The nanobody covered a largely helical surface of Protein hir1 from Mirini, where a tryptophan and several aliphatic side chains lay among charged residues. All structures and binding effects described here were computed rather than measured, and however plausible, they remain predictions.

Target sequence: MKALTVLLCLAGAVATVNTSSLSSVMASPTESEDPELTEQWSQHKDAIMLRLEENDADLKRQYQEQLEKVKSSSGIEKESAQKKADALKLEIQKSELVISRLKNV

Starting nanobody (VHH): EVQLVESGGGLVQPGGSLTLSCAASGFTISDYAMAWYRQAPGKKRELVAGIYRNVPGDYMDSVKGRFTISRDNAKNSVYLQMNSLRAEDTAVYYCAADDLTGGPPEYWGQGTLVTVSS

Predicted structure:
Amino acid sequence: MKALTVLLCLAGAVATVNTSSLSSVMASPTESEDPELTEQWSQHKDAIMLRLEENDADLKRQYQEQLEKVKSSSGIEKESAQKKADALKLEIQKSELVISRLKNV
Amino acid sequence: EVQLVESGGGLVQPGGSLTLSCAASGFTISDYAMAWYRQAPGKKRELVAGIYRNVPGDYMDSVKGRFTISRDNAKNSVYLQMNSLRAEDTAVYYCAADDLTGGPPEYWGQGTLVTVSS
Repeated sequence: MKALTVLLCLAGAVATVNTSSLSSVMASPTESEDPELTEQWSQHKDAIMLRLEENDADLKRQYQEQLEKVKSSSGIEKESAQKKADALKLEIQKSELVISRLKNV
Repeated sequence: EVQLVESGGGLVQPGGSLTLSCAASGFTISDYAMAWYRQAPGKKRELVAGIYRNVPGDYMDSVKGRFTISRDNAKNSVYLQMNSLRAEDTAVYYCAADDLTGGPPEYWGQGTLVTVSS
């Protein structure tokens, strides 16, 4: 099937006729073998990993801050800080599961 | 059937703004790194912006401060707000879904043309 005429080009499509290969334009083999594109995709994964690790570190810092409030507070303030600490602990567990899964791909 | 469908491209003057949308069907974007790529005439396709889960979006240097990527998991959609557009932003913009294996994104849209010209 070659439905081409010019499916990947909007206005300037007249210069080329694009054909039935539309179903195969997802990550064409030629693009996946280009060293600059391959490097770009790997760098994108690395950047995402860095951001995930930064977010995890920030959650841990917030958790320690709440634990300090628990130790230095009483009554309602202590209870509020403990609830926040418990919620942060769950967020850290989720964050670390995502990071661990991505490191193993 | 998996599809990513971009919309919102068009002709705009330098300094103008556009919002690109990408609607996904046949899969759920929540677990993918969603990204916008662009390809200008005669140039290689390049990563413009990416977003994964709840961490801050990532951007190529030349668009930082001008472009904002966002996602709406309830609408299964991704957006690119483009402000302060310049002639060098002229390109076909593609939405992509990346499963983060370090290889090419698994799914691609067909693209939407953005032309920045006076």

Initially, nanobody residues Y37, P104 and P105 lay against target W41, while Y52 and V55 in CDR2 and L100 in CDR3 covered the patch around target I48, L52 and L102. Each variant was made from the parent, meaning the best nanobody up to that point.

Variant 1 combined D58L, G103Q and P104V. D58 had formed a salt bridge with target R51, G103 had grazed target W41, and P104 had rested on that ring. Predicted binding was much stronger, and this variant became the parent. In a shifted pose, L58 lay against target H44, A47, I48 and R51, and V104 against target L37 and T38. Nanobody A33 and A35 met target W41 as Y37 moved to target L37. Broader nonpolar contact probably outweighed the lost salt bridge, although no mutation was tested alone.

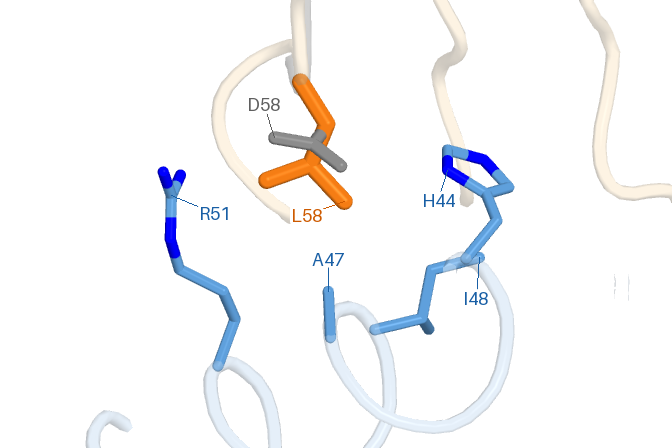
D58L beside target H44, A47, I48 and R51, with the old side chain gray, the new one orange and target residues blue. The close-ups each come from a single predicted structure, whose polar contacts are dashed; the text follows the consensus of the predictions, so the two can differ.

Variant 2 carried R53E, D98F and G102I. In the parent, R53 touched target V98, D98 lay on target W41, and the G102 backbone hydrogen-bonded to target K45. The set was predicted to be severely damaging. No reliable complex emerged, so the effects of charge reversal and added bulk could not be separated.

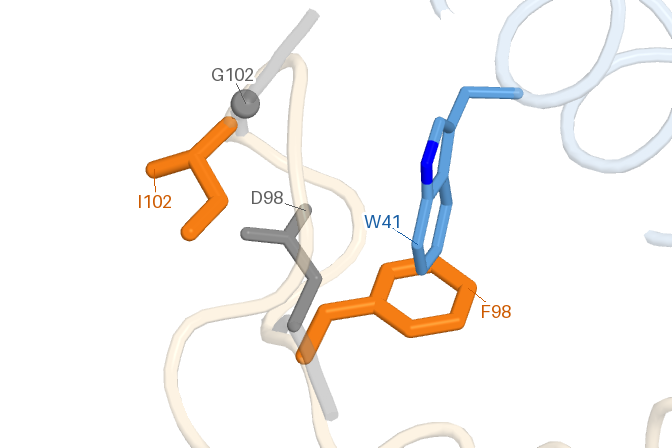
D98F and G102I with target W41.

In variant 3, G50Y replaced a glycine that brushed target H44, and G102Q replaced the one bonded to target K45. Predicted binding was far weaker, with no dependable placement of the nanobody. Either larger side chain may have lacked room.

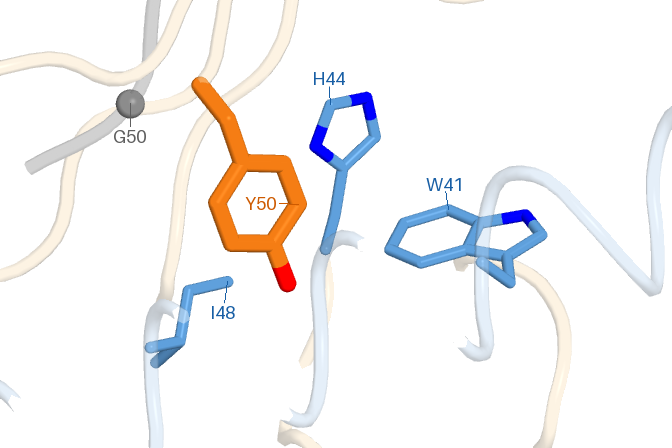
G50Y near target W41, H44 and I48.

Variant 4 joined G50P, beside target H44, to E106Q and Y107F, at CDR3 positions without lasting target contact. These were predicted to be highly damaging, and the binding geometry was uncertain. Proline may have distorted the strand leading into CDR2.

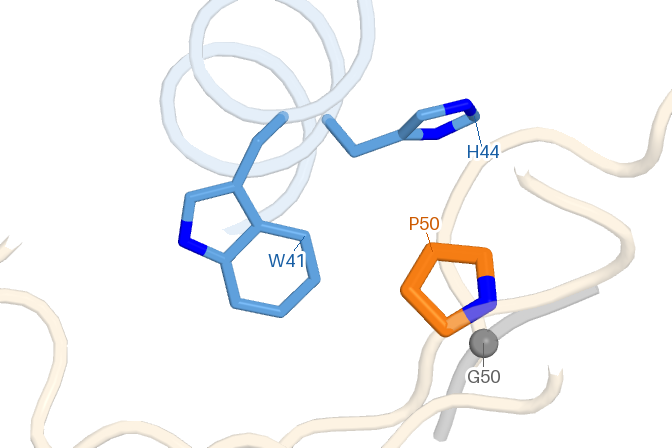
G50P with target W41 and H44.

Variant 5 introduced Y52F and D98F, where Y52 had contacted target I48 and L52, and D98 target W41. Predicted binding weakened sharply, and no trustworthy pose was found. D98F, shared with variant 2, was a plausible cause, though the missing tyrosine hydroxyl could also have mattered.

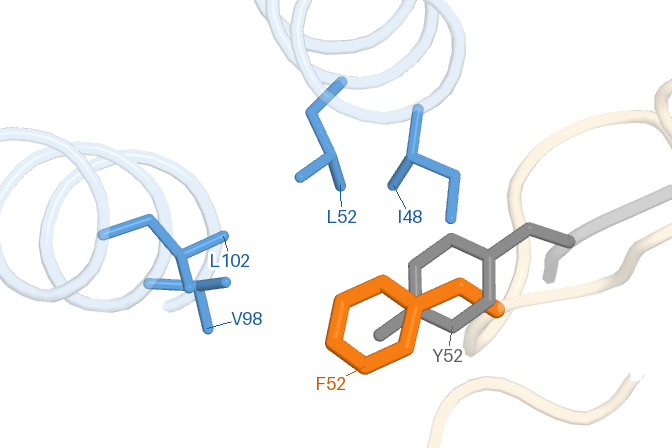
Y52F among target I48, L52, V98 and L102.

G50E and L100V made up variant 6. G50 had skimmed target H44, and L100 had reached target K45, I48 and L102. The pair was predicted to be very damaging, leaving the complex unresolved. Three chemically different replacements of G50 had now fared alike, suggesting a need for glycine, though each came with other mutations.

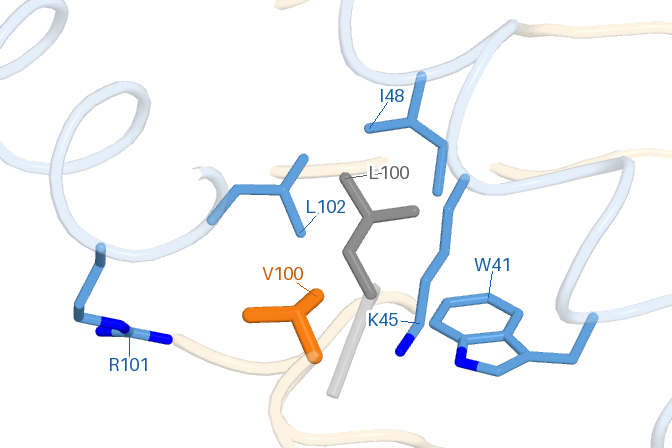
L100V with target W41, K45, I48, R101 and L102.

Variant 7 comprised A33L, D98M and E106N. Both A33 and D98 had leaned on target W41, whereas E106 had no stable partner. Predicted binding was much weaker, and the model gave no firm arrangement. Leucine and methionine together may have fitted poorly around the tryptophan.

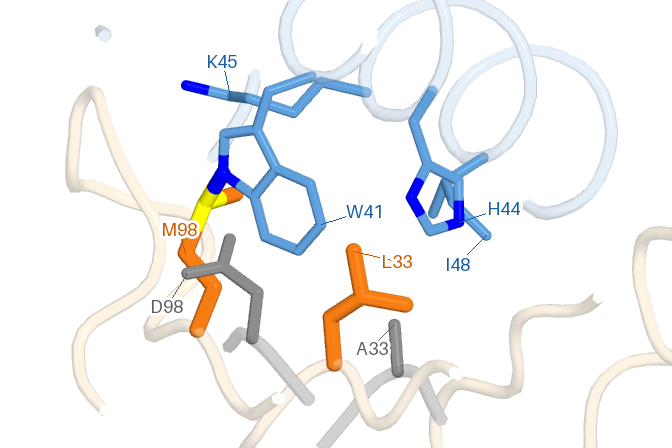
A33L and D98M beside target W41, H44, K45 and I48.

Variant 8 altered CDR3 with D98W, L100Q and V104L. D98 had touched target W41, L100 target K45, I48 and L102, and V104 target L37 and T38. The combination was predicted to be strongly damaging. Without a credible pose the cause was unclear, although losing the aspartate was again a candidate.

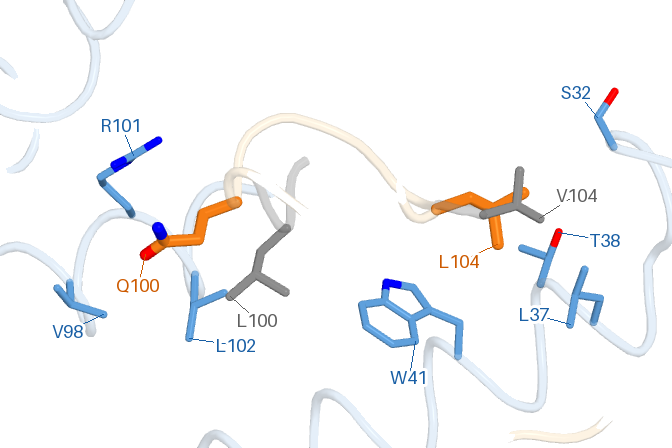
L100Q and V104L with target residues including L37, T38, W41 and L102.

In variant 9, L58D accompanied L100G and Q103S. L58 had spanned target H44, A47, I48 and R51, L100 had met target K45, I48 and L102, and Q103 had lightly touched target T38 and W41. Far weaker binding was predicted, with no settled orientation. Removing both leucines probably stripped too much nonpolar cover from target I48.

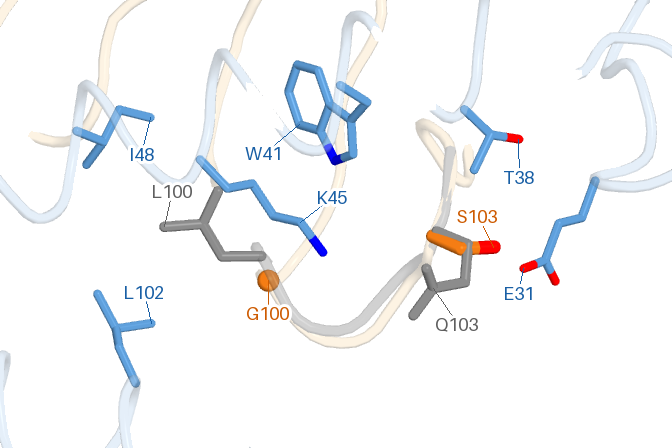
L100G and Q103S, laid onto the parent's pose, near target T38, W41, K45, I48 and L102.

Variant 10 paired Q103G with P105I. Q103 had made glancing contact with target T38 and W41, and P105 had sat against that tryptophan. Predicted binding was much weaker. The pose shifted, with I105 still on target W41 and G103 just reaching target T38. Nanobody D98 gained a hydrogen bond to target W41 and L100 also met the ring, but V104 left target L37 and T38. That loss, or a more flexible loop, may have outweighed the gains.

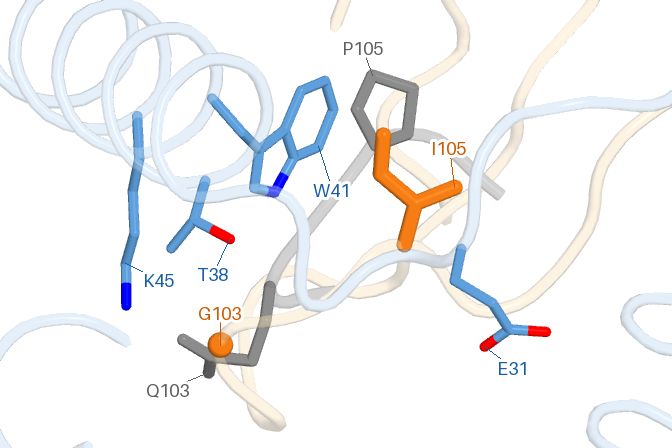
Q103G and P105I with target E31, T38, W41 and K45.

Variant 11 contained Y52W, L58Y and Q103H. Y52 had lain on target I48 and L52, L58 along the target helix from H44 to R51, and Q103 loosely by target T38 and W41. The mutations were predicted to be severely damaging. No convincing complex formed, perhaps because the larger rings could not be accommodated against the helix.

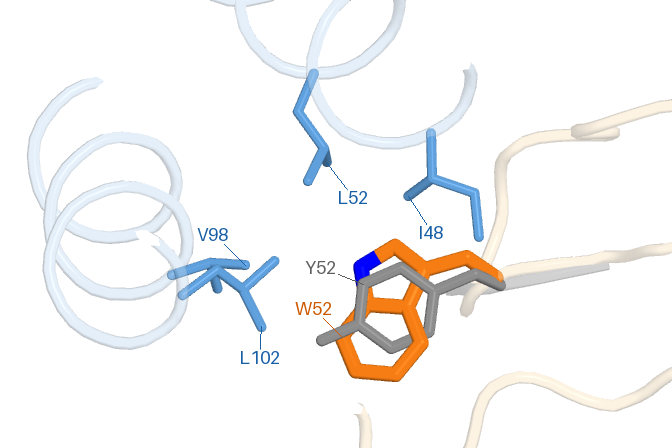
Y52W, laid onto the parent's pose, with target I48, L52, V98 and L102.

Variant 12 brought together A33I, Y52V and L100G. A33 had contacted target W41, Y52 target I48 and L52, and L100 target K45, I48 and L102. This set was predicted to be advantageous, and it replaced variant 1 as the parent. In a shifted pose, I33 reached target W41, K45 and I48, V52 retained target L52, and the G100 backbone hydrogen-bonded to target K45. Nanobody R53 gained contact with target L52 and a salt bridge to target E91, and D31 a backbone hydrogen bond to target R101. Isoleucine seemingly took over surface vacated by L100, which, with L58 retained, could explain why L100G fared differently than in variant 9.

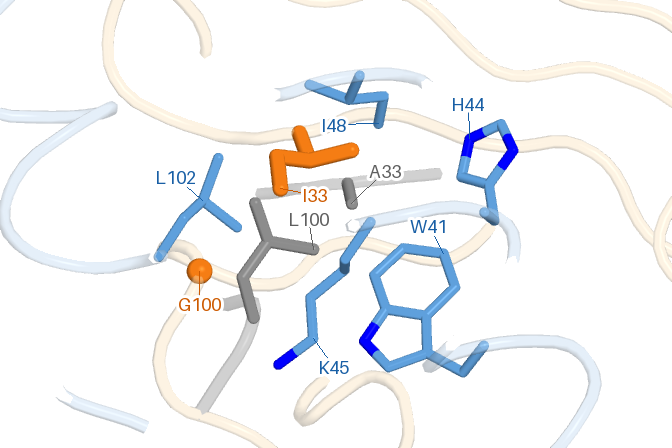
L100G and A33I with target W41, H44, K45, I48 and L102.

Variant 13 carried R53L and D98V. R53 had lain against target L52, K94 and V98 while pairing with target E91, and D98 had remained on target W41. Predicted binding fell steeply, and the pose was indeterminate. Leucine could not preserve the salt bridge, a likely cost alongside any from replacing D98.

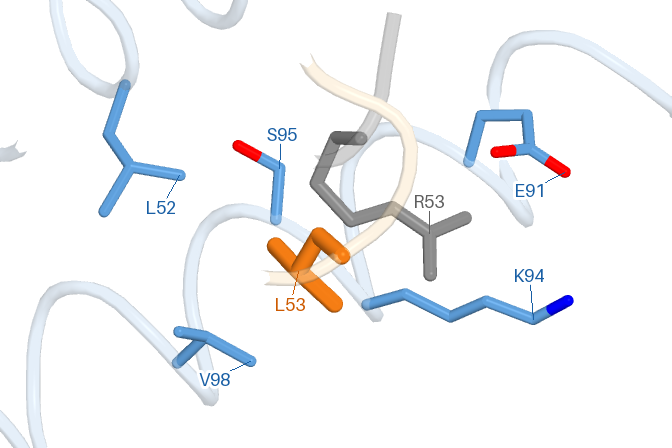
R53L among target L52, E91, K94, S95 and V98.

L58V, T101S and G102E defined variant 14. L58 had covered target H44, A47, I48 and R51, T101 had touched target R101, and the G102 backbone had bonded to target W41 and K45. Predicted binding was weaker. The nanobody shifted, V58 no longer reached target I48, and S101 only grazed target V105. Since E102 kept both backbone hydrogen bonds, reduced packing by the two smaller side chains seemed the likelier cause.

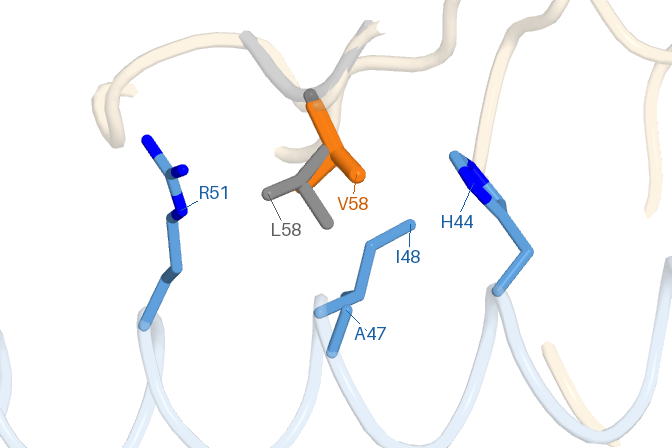
L58V with target H44, A47, I48 and R51, the parent laid onto the new pose.

Variant 15 combined P56E, at a residue whose backbone bonded to target R51, with D98W, next to target W41. The pair was predicted to be highly damaging and yielded no reliable structure. Suspicion again fell on replacing D98, although a contribution from the glutamate could not be excluded.

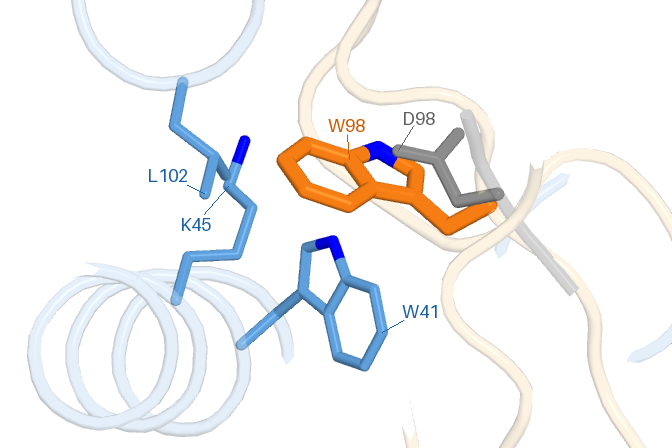
D98W, laid onto the parent's pose, near target W41, K45 and L102.

Variant 16 introduced I29V and P56R. I29 had no persistent target contact, while P56 made the backbone hydrogen bond to target R51. Predicted binding was stronger, and both mutations passed into the new parent. The pose shifted, R56 kept the backbone bond despite bringing positive charge near target R51, and I33 lost contact with target K45. These contacts did not explain the gain.

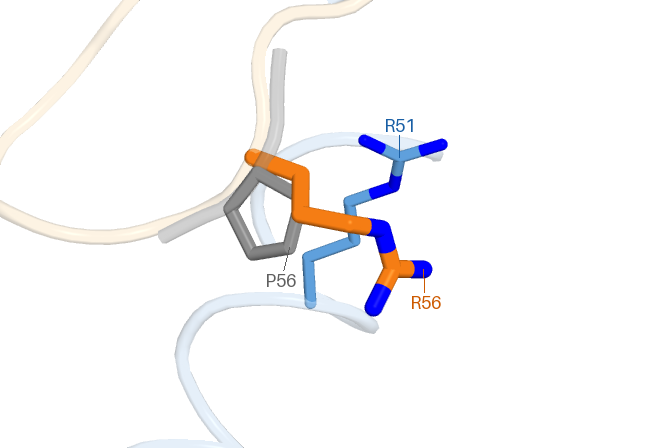
P56R beside target R51.

In variant 17, I33F replaced a residue lying on target W41 and I48, and G102A one whose backbone bonded to target W41 and K45. Much weaker binding was predicted, without a well-defined complex. The phenyl ring may have been too large for the space, though the alanine could also have disturbed CDR3.

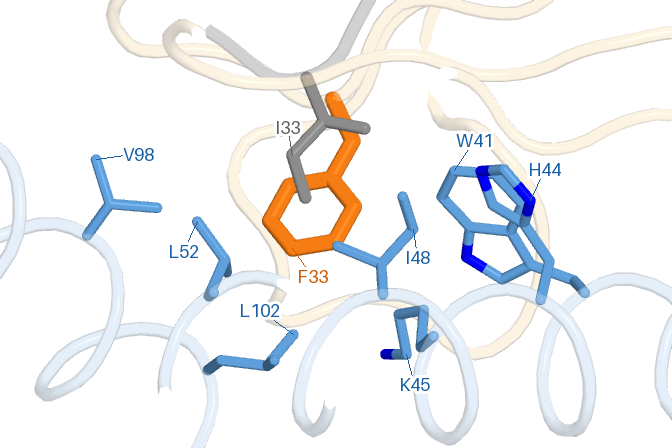
I33F with target residues including W41, H44, K45 and I48.

The best design overall was variant 16, with predicted binding far stronger than that of the starting nanobody and a confidently modelled interface. It carried I29V, A33I, Y52V, P56R, D58L, L100G, G103Q and P104V.

Final nanobody: EVQLVESGGGLVQPGGSLTLSCAASGFTVSDYIMAWYRQAPGKKRELVAGIVRNVRGLYMDSVKGRFTISRDNAKNSVYLQMNSLRAEDTAVYYCAADDGTGQVPEYWGQGTLVTVSS

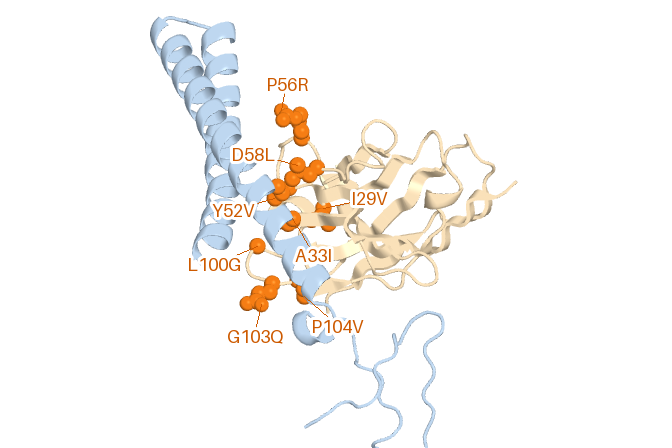
The whole final complex, with the target pale blue, the nanobody pale orange and side chains that differ from the start as orange spheres.

Against this target, the predictions favored aliphatic side chains fitted along the helix from target L37 to L52. Nanobody I33, A35 and P105 joined Y37 and D98 around target W41, V104 covered target L37 and T38, and V52 met target I48 and L52. At nanobody position 58, leucine was the favored residue, long enough to reach target I48. Polar contacts complemented this packing: nanobody R53 and N54 engaged target E91, D31 and K44 formed salt bridges with target K94 and E36 respectively, and the backbone bonded to target R51 from positions 56 and 57 and to target W41 and K45 from position 102.

The predictions disfavored variants that replaced nanobody G50, R53, D98, G102 or P105, introduced new aromatic rings at positions 33, 52 or 58, or shortened L58. Because mutations always came in groups, these preferences were inferences about combinations, in which a large side chain appeared dispensable when another covered the same part of the target.